The target is the regulatory protein RecX from Serratia proteamaculans.

Target sequence: MNDLLSRAMRLLSQRDHSEAELRRKLAAQPFMAKARFGTKTPSSSAPLPEEPVDPAVIEQVIAYCYQHNWLDDQRFARSYIGSRSRKGYGAQRIRSELMQKGVDKELTQAALADCEIDWCEQAKQVAQRKFGDQLPTDWKEKAKVQRYLLYRGFFQEEIQSIYRDFAQ

Starting binder sequence: MSERERQEREDDELEMILWRIMDELAELEEELDENGALDEEAGRALTDMWLFVSRILRRLEERSQ

All structures and binding outcomes here are computed predictions, not measurements.

## Variant 1: E29→Y

Introduced into the starting binder, E29→Y is a predicted setback for binding. E29, on the binder's first helix, lies against the target's R147 and forms a salt bridge with it. With tyrosine there, the binder cannot be placed reliably on the target. Losing the negative charge beside that arginine is a plausible cause, and the starting design remains the current lead.

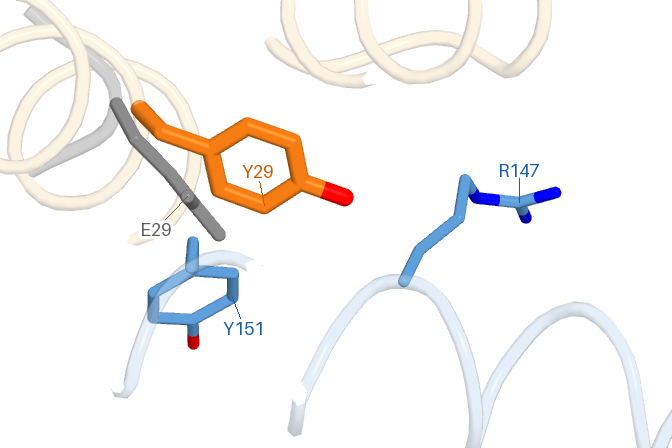
E29→Y near target R147 and Y151, with the old binder laid onto the new pose, the old side chain gray, the new one orange and target residues blue. Each close-up shows one of several predicted models, with close polar atoms joined by dashes; the description keeps to bonds found in a majority of the models.

## Variant 2: T47→A

T47→A leaves predicted binding essentially unchanged. On the binder's second helix, T47 both touches and hydrogen-bonds to target R147, while alanine keeps only the packing. Nearby, binder M22 takes over contacts with target L150 and Y151 from binder W50. The hydroxyl seems dispensable, or its loss is offset by this repacking. The swap is not kept.

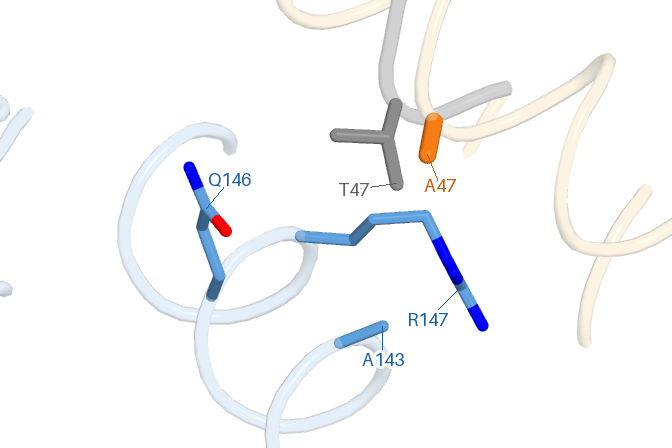
T47→A with target A143, Q146 and R147.

## Variant 3: E29→W/E40→Y

Versus the current lead, E29→W/E40→Y is predicted to bind worse. Aromatic rings replace the glutamate that pairs with target R147 and the second-helix glutamate that rests on target W139. No dependable binding arrangement emerges, so I cannot say what the rings touch. The lost charge at position 29 is again a suspect, though either swap could contribute, and both are dropped.

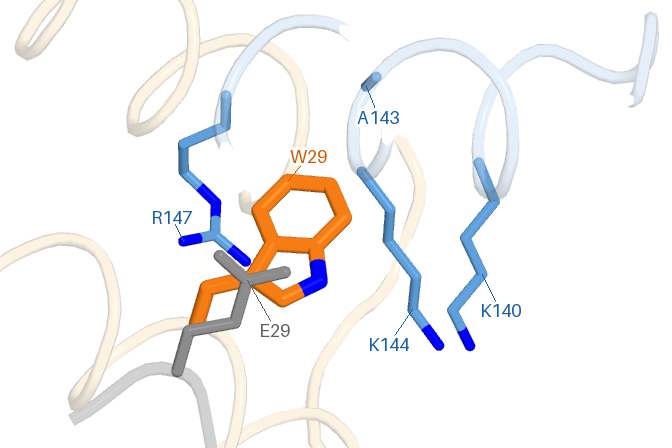
E29→W with target K140, A143, K144 and R147.

## Variant 4: M16→Q

In this binder, M16→Q is a neutral change for predicted binding. Glutamine lies against target Q100 from the first helix, as methionine did, and the binder's terminal Q65 picks up a hydrogen bond to target Q109. The contact with Q100 apparently accepts a polar side chain of similar length. The current lead keeps methionine.

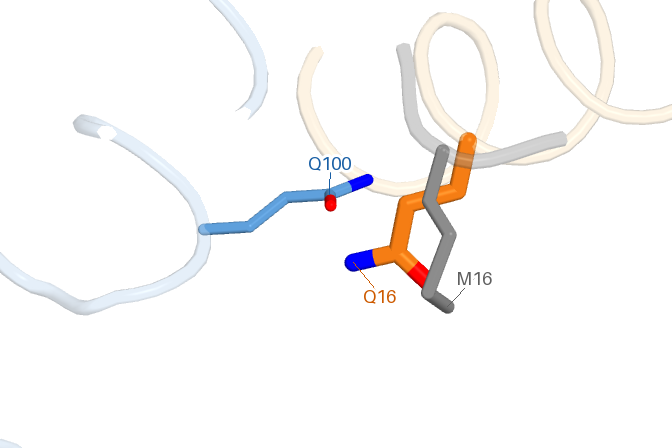
M16→Q beside target Q100.

## Variant 5: D23→Q/E29→H

D23→Q/E29→H weakens predicted binding to the target. Both acids sit on the binder's first helix, where D23 pairs with target R93 and E29 with target R147. Their replacements can form hydrogen bonds but carry no negative charge, and the binder's placement becomes uncertain. This fits a need for an acid at position 29, while the effect of changing D23 cannot be separated out. Neither swap is kept.

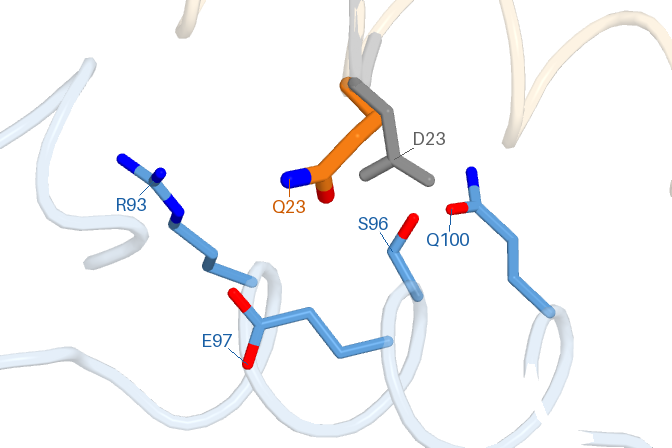
D23→Q near target R93, S96, E97 and Q100, with the old binder laid onto the new pose.

## Variant 6: E29→A

Compared with the current lead, E29→A is expected to bind worse. Once again the modelled complex is too uncertain to read contacts from. Alanine is small and suits a helix, so crowding is an unlikely explanation. Tyrosine, tryptophan, histidine and alanine all lack the carboxylate that meets target R147, which makes its loss the simplest common cause. E29 stays.

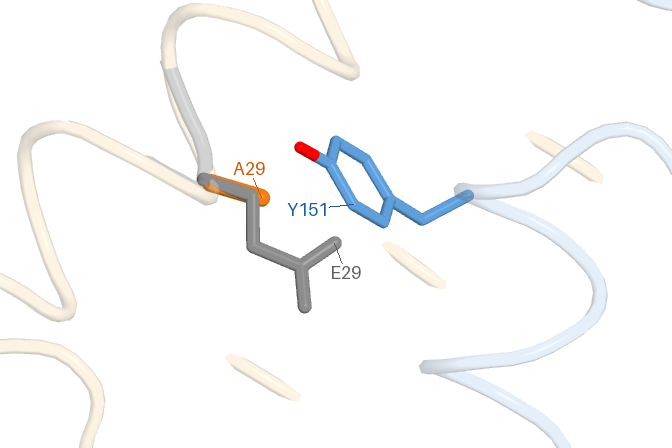
E29→A near target Y151, with the old binder superposed on the new pose.

## Variant 7: M16→A/E40→D

Introduced together, M16→A/E40→D are a slight setback for predicted binding. Both side chains get shorter: alanine no longer holds a contact with target Q100, and aspartate leaves target W139 and only grazes K140. The binder also shifts, so that its W19 moves from target Q92 and R93 toward R95 and M99 and loses its hydrogen bond to S96. Reach may matter at either edited position, and the pair is set aside.

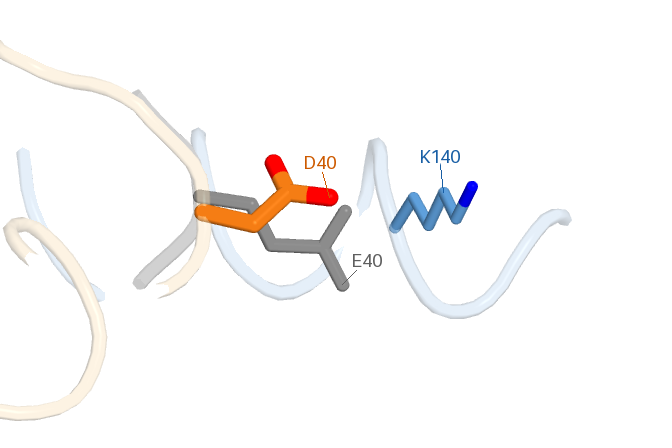
E40→D near target K140, with the old binder overlaid on the new pose.

## Variant 8: G43→S

G43→S strengthens predicted binding to the target. This second-helix glycine can offer target R147 only a backbone hydrogen bond. Serine keeps it, adds one from its hydroxyl and touches target W139. Elsewhere, binder M22 and D23 both engage target Y151. The fuller hold on the arginine probably helps, and replacing a flexible glycine may also steady the helix. This variant becomes the current lead.

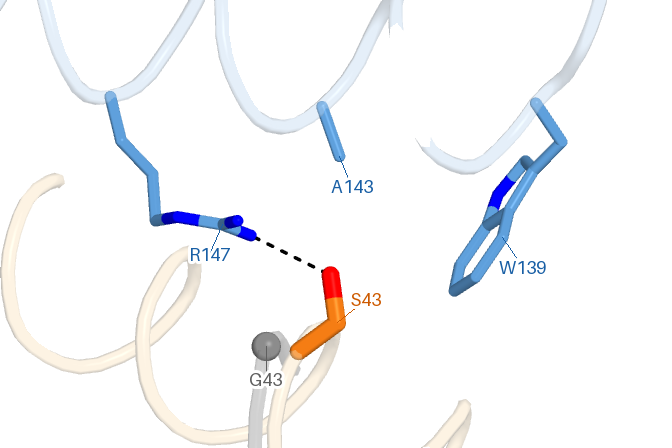
G43→S with target W139, A143 and R147.

## Variant 9: D12→I/A26→M

Versus the current lead, D12→I/A26→M is predicted to bind far better. Both positions are on the binder's first helix. Isoleucine gives up the aspartate's salt bridge with target K105 and settles against M99 and Q100. Methionine extends the alanine's contact with target Y151 to include Y148.

Covering more target surface with nonpolar side chains plausibly outweighs the lost ion pair, but I cannot divide the gain between swaps made together. Both join S43 in the current lead.

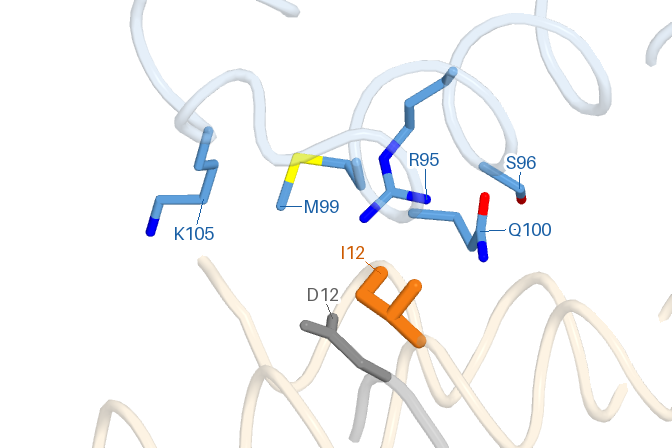
D12→I with target R95, S96, M99, Q100 and K105.

## Variant 10: W50→M

Introduced into this binder, W50→M is an improvement for predicted binding. The second-helix tryptophan lies against target R147 and L150 and donates a hydrogen bond to the R147 backbone. Methionine loses that bond but touches both residues and Y151 as well.

Around it, binder M26 reaches target R147, binder L51 meets target L150, and the backbone of binder S54 hydrogen-bonds to target Q92. A slimmer, more flexible side chain may let the helices seat more comfortably, although some other packing is lost. M50 is carried forward.

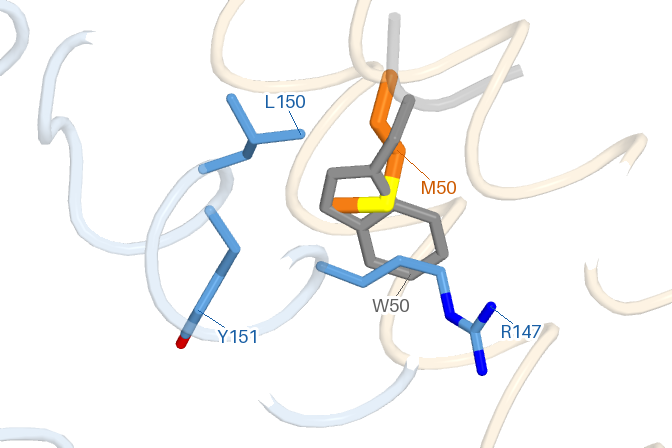
W50→M with target R147, L150 and Y151.

## Variant 11: M26→V

M26→V leaves modelled binding about where it was. Methionine spans target R147, Y148 and Y151, whereas the shorter valine reaches only Y151. The extra reach therefore seems to add little in this setting. That hints that I12 mattered more in the earlier pair, though it was never introduced alone. The current lead retains M26.

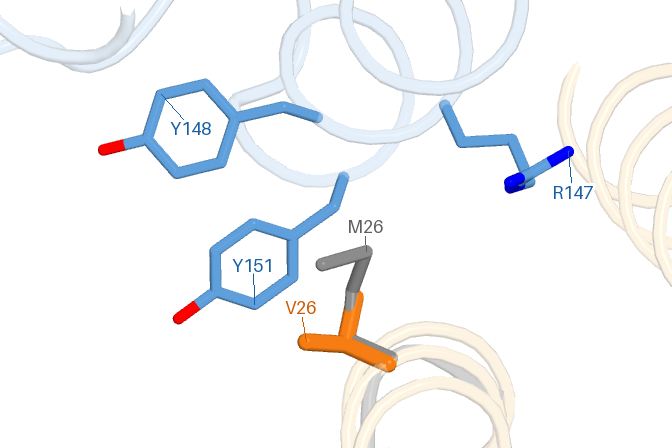
M26→V with target R147, Y148 and Y151.

## Variant 12: W19→S

Against the current lead, W19→S is predicted to bind worse. From the middle of the first helix, tryptophan spreads across target Q92, R93, S96 and G153 and hydrogen-bonds to S96. Serine replaces all this with a hydrogen bond to target Q100, and binder I12 also loses touch with target M99. New salt bridges from binder R4 and E8 to target E106 and K105 apparently cannot make up for the ring's broad footprint. W19 stays.

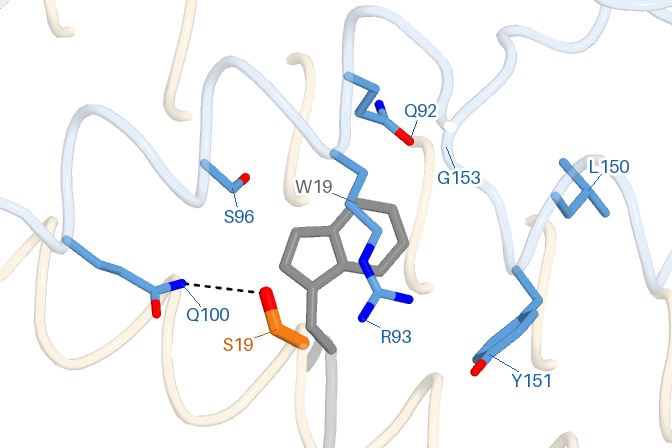
W19→S with target residues including Q92, R93, S96, Q100 and G153.

## Variant 13: I12→Y

Placed in the current lead, I12→Y is a slight setback for predicted binding. Tyrosine touches target M99 and Q100 just as isoleucine does, and binder R4 and E8 gain salt bridges, so the contacts do not explain the decline. A compact aliphatic group may simply fit this patch better than a long ring with a polar tip. Isoleucine is retained.

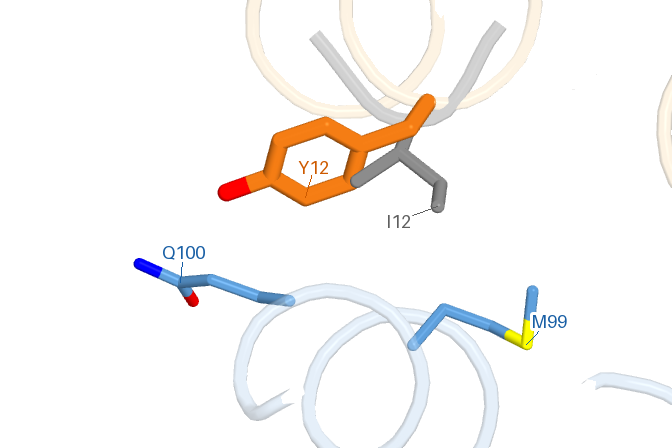
I12→Y beside target M99 and Q100.

## Variant 14: D23→N/S54→N

D23→N/S54→N makes no appreciable difference to predicted binding. At binder position 23, the salt bridge to target R93 becomes a neutral hydrogen bond. On the second helix, N54 still hydrogen-bonds to target Q92 and also touches L150, while binder R58 stops resting on target F155. Unless the swaps offset each other, charge looks less important at position 23 than at 29. Neither is adopted.

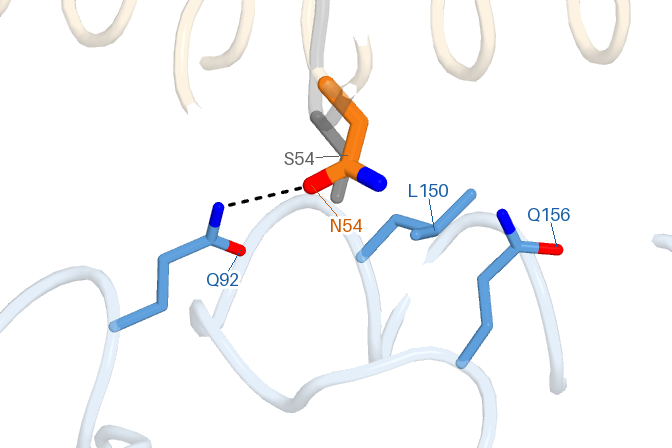
S54→N with target Q92, L150 and Q156.

## Variant 15: Q65→W

Versus the current lead, Q65→W is expected to bind about equally well. The binder's last residue, just beyond the second helix, only brushes target K105 and Q109. Tryptophan lies against target M99 and K105 and adds a backbone hydrogen bond to the lysine. These contacts bring no clear benefit, perhaps because ordering a mobile chain end has its own cost. The swap is left out.

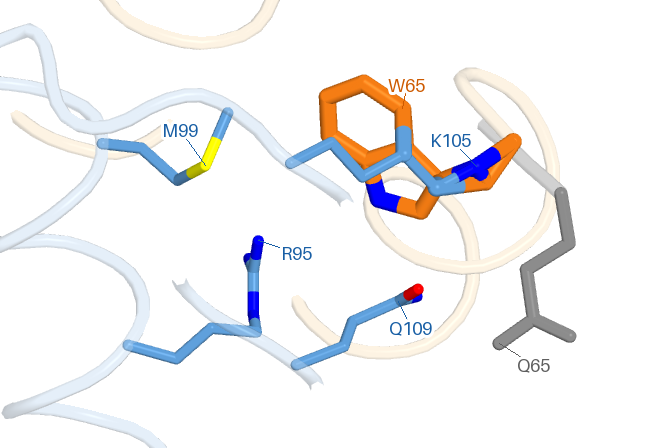
Q65→W with target R95, M99, K105 and Q109.

## Variant 16: R4→W/M22→Y

Introduced into this binder, R4→W/M22→Y is neutral for predicted binding. Near the start of the first helix, W4 removes a positive charge close to target K105 but finds no lasting contact. Y22 keeps the methionine's contact with target L150 and adds Y151, while binder D23 trades its salt bridge with target R93 for a hydrogen bond to Y151. Gains and losses may cancel, and the current lead stands.

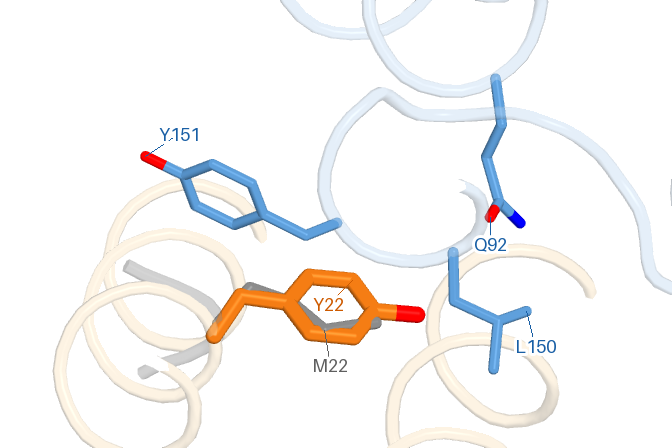
M22→Y with target Q92, L150 and Y151.

## What RecX wants from a binder

The best design overall carries D12→I/A26→M/G43→S/W50→M. It is predicted to bind far better than the start, and its interface is modelled with confidence.

Final binder sequence: MSERERQEREDIELEMILWRIMDELMELEEELDENGALDEEASRALTDMMLFVSRILRRLEERSQ

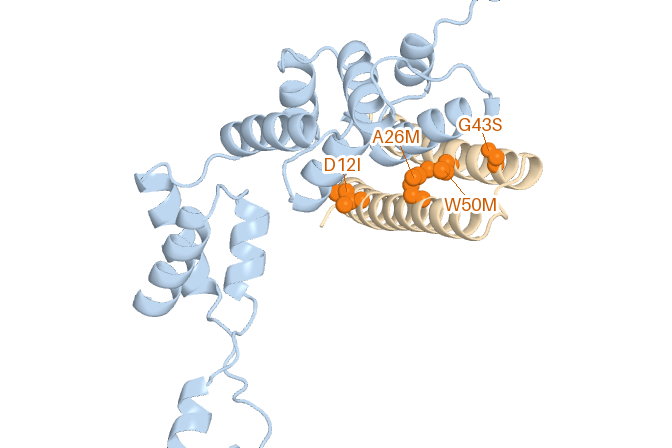
The whole final complex, with the target pale blue, the binder pale orange and the side chains that differ from the start as orange spheres.

The predictions favor a binder that surrounds target R147, with glutamate at position 29 to pair with its charge and serine at 43 to hydrogen-bond to it. At binder position 50, flexible methionine is preferred to tryptophan against target R147, L150 and Y151. The other apparent anchor is binder W19, whose broad ring covers the target surface around Q92, R93 and S96.

Nonpolar side chains at binder positions 12 and 26 together give the largest predicted gain. Isoleucine at 12 is slightly preferred to tyrosine against target M99 and Q100, and either methionine or valine serves at 26 against target Y151. Binder positions 47 and 65 look more forgiving, as does 16 when its side chain keeps its length.

The changes to avoid, on these predictions, are removing the acid at 29, cutting W19 down to a small polar residue and, to a lesser degree, shortening 16 and 40 together. Extra aromatic bulk at the binder's ends brings no evident advantage in the variants tried, even where it adds contacts.